Scientist: One tyrosine on a loop of this target, a hydantoinase B/oxoprolinase domain-containing protein from Pseudomonadota, is ringed by side chains from the starting nanobody.

The target is: MRRTRGHPLGDGLNHGNAPISTATIPPLEILEAAYPIKFREWSLRQDSGGVGENRGGLGAVYEIELLEEEAKAFIFGERSKFAPPGVVGGGDGALNKFSYEHQNEFKSPPLASKMVNISLFKGQAVRLETPGGGGYGKAYKRKIDSVLNDVKLEYISSALASSEYGVVINEEGEVDEGKTFASRKKIRQTR

The nanobody is: QVQLQESGGGLVQAGGSLRLSCAASGSISSIITSGWYRQAPGKEREFVAAIFLGILFLYADSVKGRFTISRDNAKNTVYLQMNSLKPEDTAVYYCAVFRAGPDTPYYWGQGTQVTVSS

This is the structural model for those sequences.
Amino acid sequence: MRRTRGHPLGDGLNHGNAPISTATIPPLEILEAAYPIKFREWSLRQDSGGVGENRGGLGAVYEIELLEEEAKAFIFGERSKFAPPGVVGGGDGALNKFSYEHQNEFKSPPLASKMVNISLFKGQAVRLETPGGGGYGKAYKRKIDSVLNDVKLEYISSALASSEYGVVINEEGEVDEGKTFASRKKIRQTR
Amino acid sequence: QVQLQESGGGLVQAGGSLRLSCAASGSISSIITSGWYRQAPGKEREFVAAIFLGILFLYADSVKGRFTISRDNAKNTVYLQMNSLKPEDTAVYYCAVFRAGPDTPYYWGQGTQVTVSS
């Protein structure tokens, strides 16, 4: 599953998230009615889009519990070792990650030399974290209000906002103008 | 928009085999689940098999061990191999896909008739 890259006219598209502003019904209820599964999580994957003046699109997190007595999961280990690249100084998107529940712990498959056949039993889950798209342009050029909005929407963490975008958000959830200016000046000088 | 083209249905003797195909085209990059359902006359549509998120293979108990779902990613085609067919498997078989996105439509094929005679 692929997310779009950021480009000169805007951020990359987020996949796996339906807007609430229309009569679009989230697919969870339909999928749970149609398949012997239950979603524990279906969300946007925070921090998965490549940083940039225009952010890469976010990946998704799917964590799915089996309701049937037994099923098989066929998993290649890491089939791709390369992140979707950023351009014009943008950062790479996150890599995909697959894990499965065994003995009450999530485990990753071994290195990608062969498909791993995993038996799952009722109450166990698989977890898929899909790739993010690459970013476009230098992160410190992103509009401060856009970075703040990304944090409010949980598209990025406040840690990433500070470290990559140079936007410092205080305890009240507001931009610290002085620290932000200083941070961006330092990032521009060293990157 | 996703377009689905089913094929492979027909008349077969009990104990025989059929292979159903469902080719997907259009805006297919965000498809997250592909599967098969069936509806016999006078009965509700029921789940048969699915490949969920491309990795989890699910089967209804009534077909487990006899049916196999598979996918050819290069052709964007999902298959249902049906072995050891029984008269109870007689139904219209529907391909269904679900894709992620802002418009999160669930797409159905038109159905293909499978008839198993004794």

Numbering each chain sequentially, without an antibody scheme, how do they meet?

Colleague: That tyrosine is target Y35, surrounded by binder T33, F47, A50, F52, L58 and Y106. The binder's CDR2 loop covers a hydrophobic patch and forms backbone hydrogen bonds with a target strand, while CDR3 rests against a helix. All structures and outcomes here come from comparing predicted interfaces, with nothing measured.

Scientist: What happens with the binder edits F52K and Y59L?

Colleague: The variant scores below the start and has no reliable pose. In CDR2, F52 lies against target L31, Y35, I37, F39 and I64, whereas Y59 is peripheral. Burying a charge in that oily patch is the likelier problem.

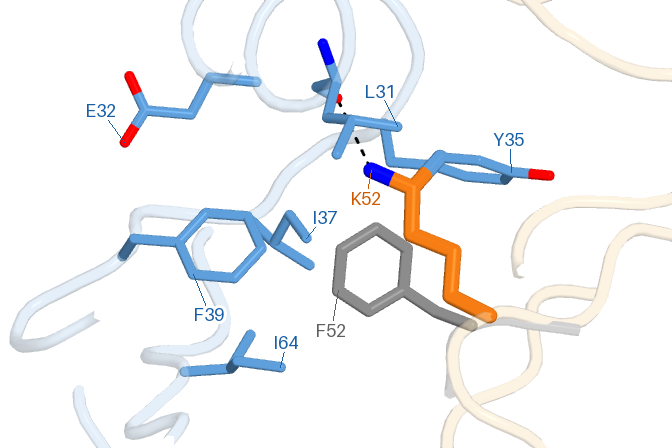
F52K near target L31, Y35 and I37, with the old side chain gray, the new orange and the target blue. These views use one predicted model apiece and draw its polar contacts as dashes; the description keeps to bonds found in a majority of the models.

Scientist: And I32E with G101S?

Colleague: Predicted binding is essentially unchanged, so the start stays. CDR1 position 32 lets go of target W42, and CDR3 position 101 only grazes the target either way, suggesting that this W42 contact is dispensable.

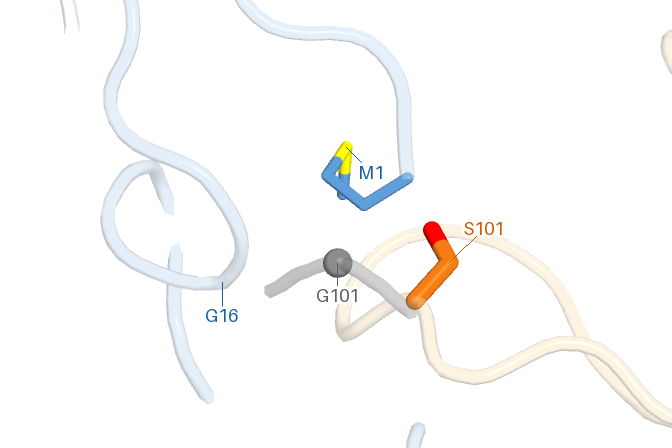
G101S with target M1 and G16.

Scientist: What about T33V and F57Y?

Colleague: A predicted gain, making this the best design so far. In CDR1, V33 still meets target Y35. In CDR2, Y57 keeps the backbone bond to target K72 and the packing against F74. Valine may suit the Y35 ring better than polar threonine, but either edit could be responsible.

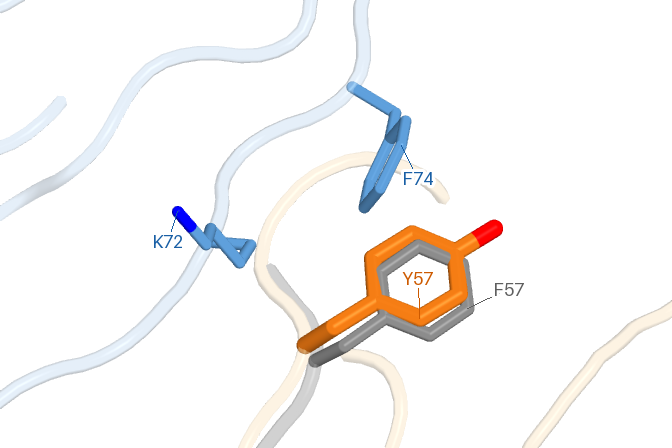
F57Y with target K72 and F74.

Scientist: From there, L53G and A100R?

Colleague: A large predicted loss, with no dependable placement. Binder L53 nestles among target Y62, I64 and L128, packing that glycine cannot supply. Arginine may also crowd CDR3, where A100 skims target W42.

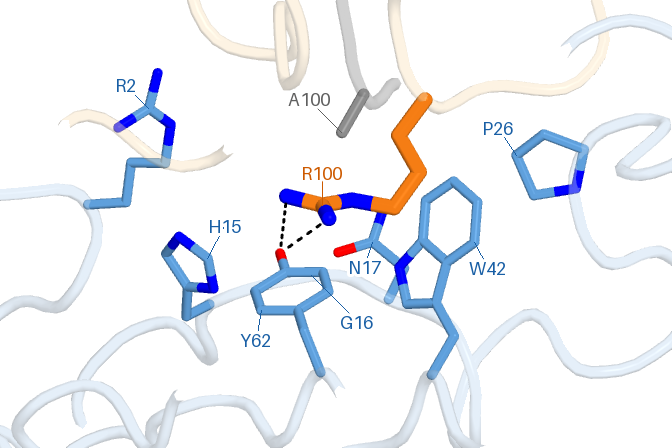
A100R with target H15, W42 and Y62.

Scientist: How do L56I and Y57F fare?

Colleague: They underperform in silico. Binder I56 settles against target V126, where leucine makes only glancing contacts nearby, and F57 keeps tyrosine's contacts. Those contacts don't explain the loss.

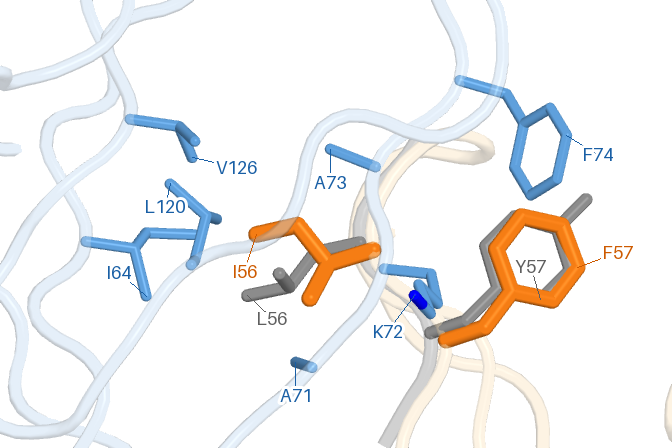
L56I and Y57F with target K72, F74 and V126.

Scientist: And V33I with L53N?

Colleague: This is expected to be a weaker binder. I33 adds target L31, but N53 keeps only target L128, losing Y62 and I64. Binder F52 also leaves target Y35 and I37. A polar amide probably suits this hydrophobic patch poorly.

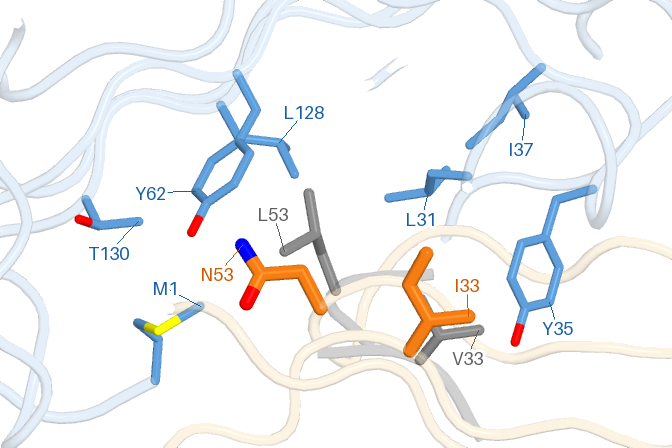
L53N and V33I with target L31, Y35, Y62 and L128.

Scientist: What do I32V and F52Y do?

Colleague: They are predicted to diminish binding. V32 trades target W42 for M1, while Y52 keeps target Y35 and I37 and adds I64. The salt bridge from binder K64 to target E68 disappears. Burying the new hydroxyl may be costly.

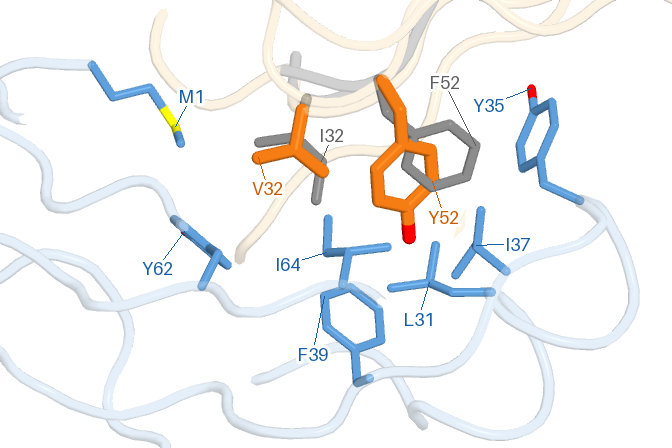
F52Y and I32V with target M1, Y35, I37 and I64.

Scientist: How about F52M and I55W?

Colleague: The pair scores below the best design so far. M52 retains target Y35 and I37, and W55, also in CDR2, adds target L128. However, binder L53 loses target I64 and L128, so the bulky tryptophan may displace its neighbor.

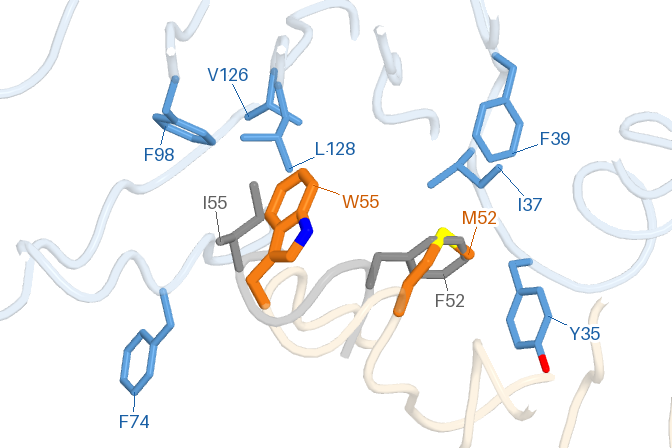
I55W and F52M with target Y35, I37, F98 and L128.

Scientist: And Y57F with the binder's F98L?

Colleague: A predicted loss. In CDR3, F98 spans target P27, L31 and W42, while leucine reaches only L31. Position 57 keeps its contacts. Reduced packing is a plausible cause, though both variants that remove the Y57 hydroxyl fall behind.

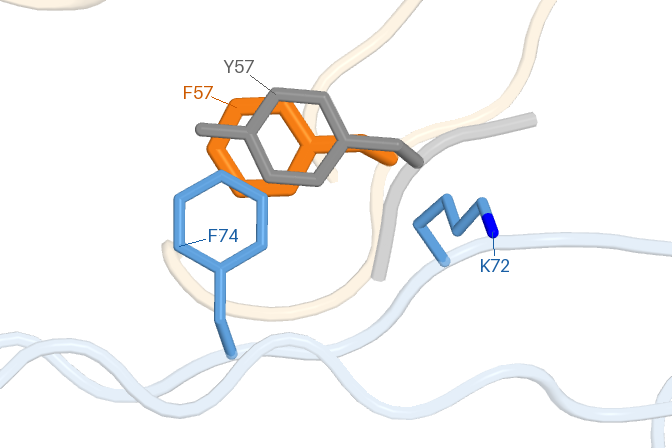
Y57F with target K72 and F74.

Scientist: What comes of P102R and P105G?

Colleague: They outperform in silico, and both carry forward. Neither new CDR3 residue holds a lasting contact, and P105's packing against target P27 goes, but binder Y106 regains a hydrogen bond to target Y35. Removing rigid prolines may let the loop settle better.

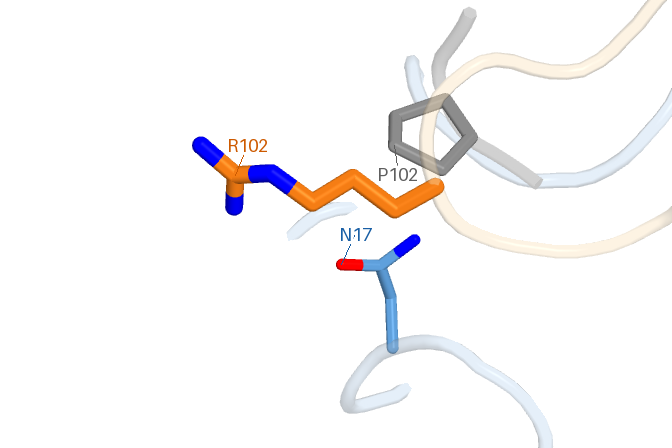
P102R with target N17.

Scientist: What about S29G, G54R and F98L?

Colleague: The variant underperforms in silico, and its pose moves. G29 and R54 find no stable partner. Binder L98 leaves target P27, I30 and L31 for F39 and W42, again hinting that phenylalanine covers the helix better.

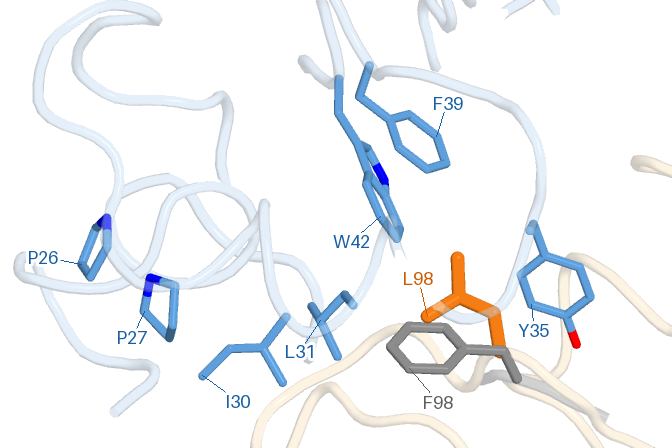
Binder F98L with target P27, I30, L31, F39 and W42.

Scientist: And I32L, F52T and G54E?

Colleague: They are predicted to diminish binding. L32 keeps target W42, E54 has no lasting contact, and the binder repositions. T52 hydrogen-bonds to target Y35 but gives up L31, I37, F39 and I64. A polar group may be unwelcome there, although the edits aren't separated.

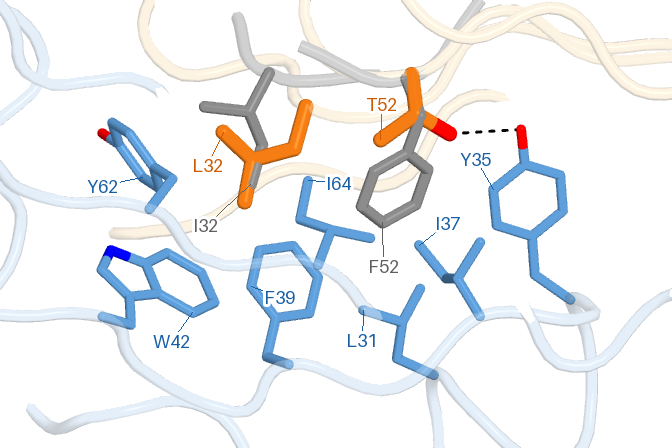
F52T and I32L with target Y35, I37, W42 and I64.

Scientist: How do L53F and I55R compare?

Colleague: They score far below the best design so far. In an altered pose, F53 swaps target I64 and L128 for F39. R55 loses the backbone bond to target F74 and the packing against target F98 and V126. Bulk and charge probably pry CDR2 off the strand.

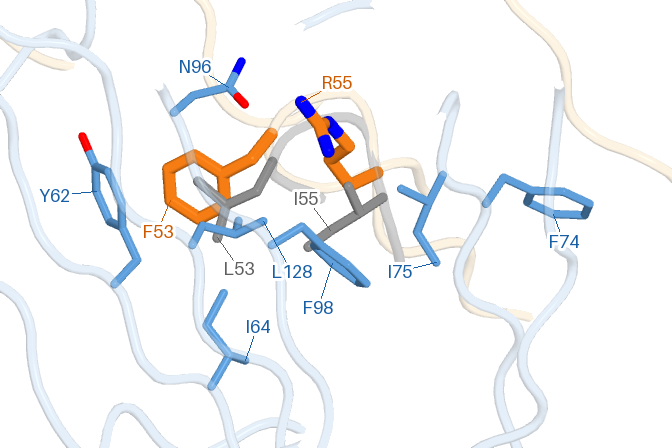
I55R and L53F with target Y62, I64, F74 and F98.

Scientist: What of I32R, Y57R and T104H?

Colleague: This is expected to be a much weaker binder, and no trustworthy pose emerges. The replaced residues lie against target W42, F74 and P27, respectively. Putting charged or polar groups on all these nonpolar surfaces may be too disruptive.

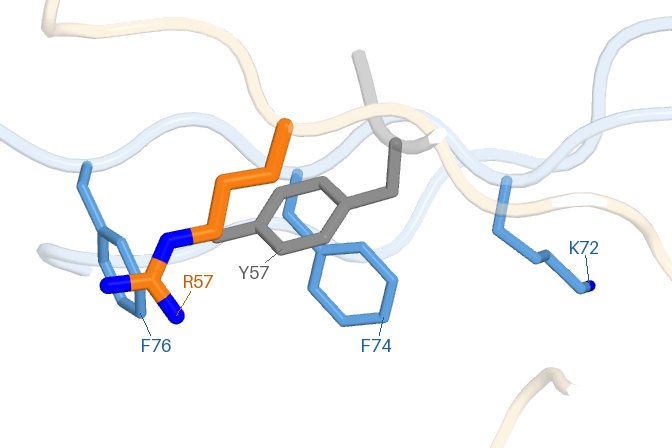
Y57R with target K72, F74 and F76.

Scientist: And F52V, L53I and I55V?

Colleague: They are predicted to boost binding, and all are kept. V52 only brushes target I37 and I64, while I53 preserves target Y62, I64 and L128. V55 retains the backbone bond to target F74 and contact with target F98. Packing shrinks, so contacts don't explain the gain. Perhaps these beta-branched residues favor the extended backbone that pairs with the target strand.

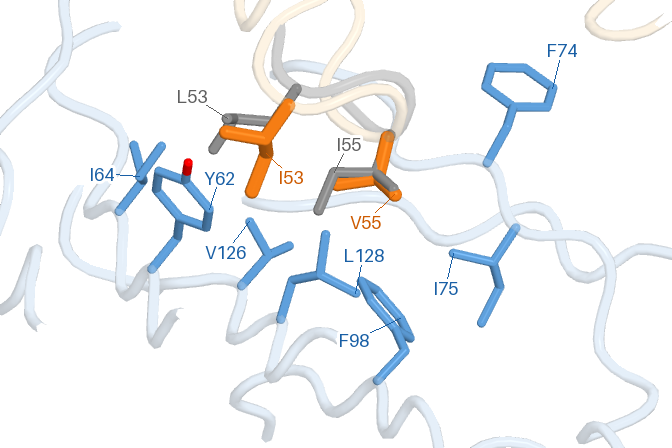
I55V and L53I with target Y62, I64, F74, F98 and L128.

Scientist: What happens with S29D and A100Q?

Colleague: The variant scores about level, so neither edit is kept. CDR1 position 29 has no stable contact either way, and Q100 meets target W42 as alanine does.

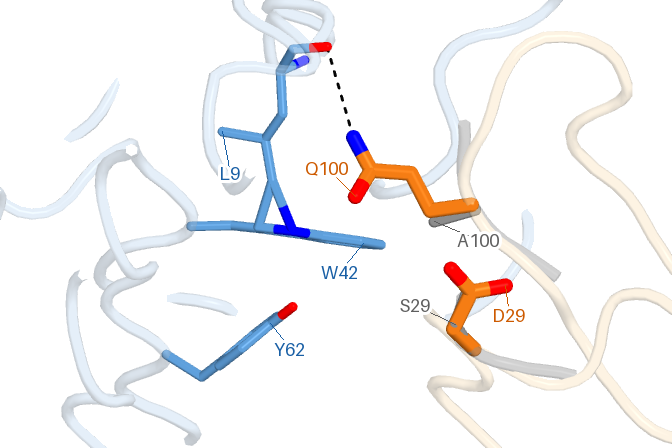
A100Q and S29D with target L9, W42 and Y62.

Scientist: Which design is best overall?

Colleague: The one combining T33V, F52V, L53I, I55V, F57Y, P102R and P105G. It scores far above the start, with a confidently predicted interface.

Its sequence is: QVQLQESGGGLVQAGGSLRLSCAASGSISSIIVSGWYRQAPGKEREFVAAIVIGVLYLYADSVKGRFTISRDNAKNTVYLQMNSLKPEDTAVYYCAVFRAGRDTGYYWGQGTQVTVSS

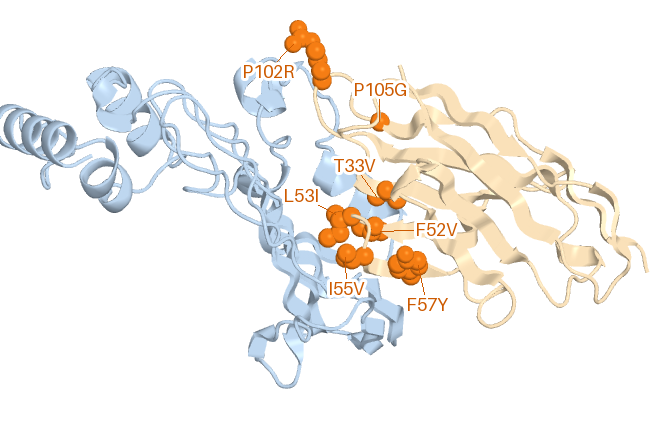
The final complex, with the target pale blue, the binder pale orange and side chains that differ from the start as orange spheres.

Scientist: So what does this target want from a binder?

Colleague: The predictions favor a compact, hydrophobic CDR2 paired with the target strand. Binder V55 and Y57 supply backbone bonds to target F74 and K72, and isoleucine or leucine at 53 fits against target Y62, I64 and L128. Position 52 need not be aromatic, since valine serves alongside I53 and V55.

They also favor enclosing target Y35 with nonpolar binder V33, F47, A50 and L58, plus hydrogen bonds from binder Y37 and Y106. In CDR3, they prefer phenylalanine at 98 against the target helix, and arginine and glycine together over the prolines at 102 and 105.

They disfavor variants with charged or polar replacements at binder 52, 53 or 55, large rings at 53 or 55, glycine at 53 or arginine at 57. Because the edits all come in groups, each preference at a single position remains an inference.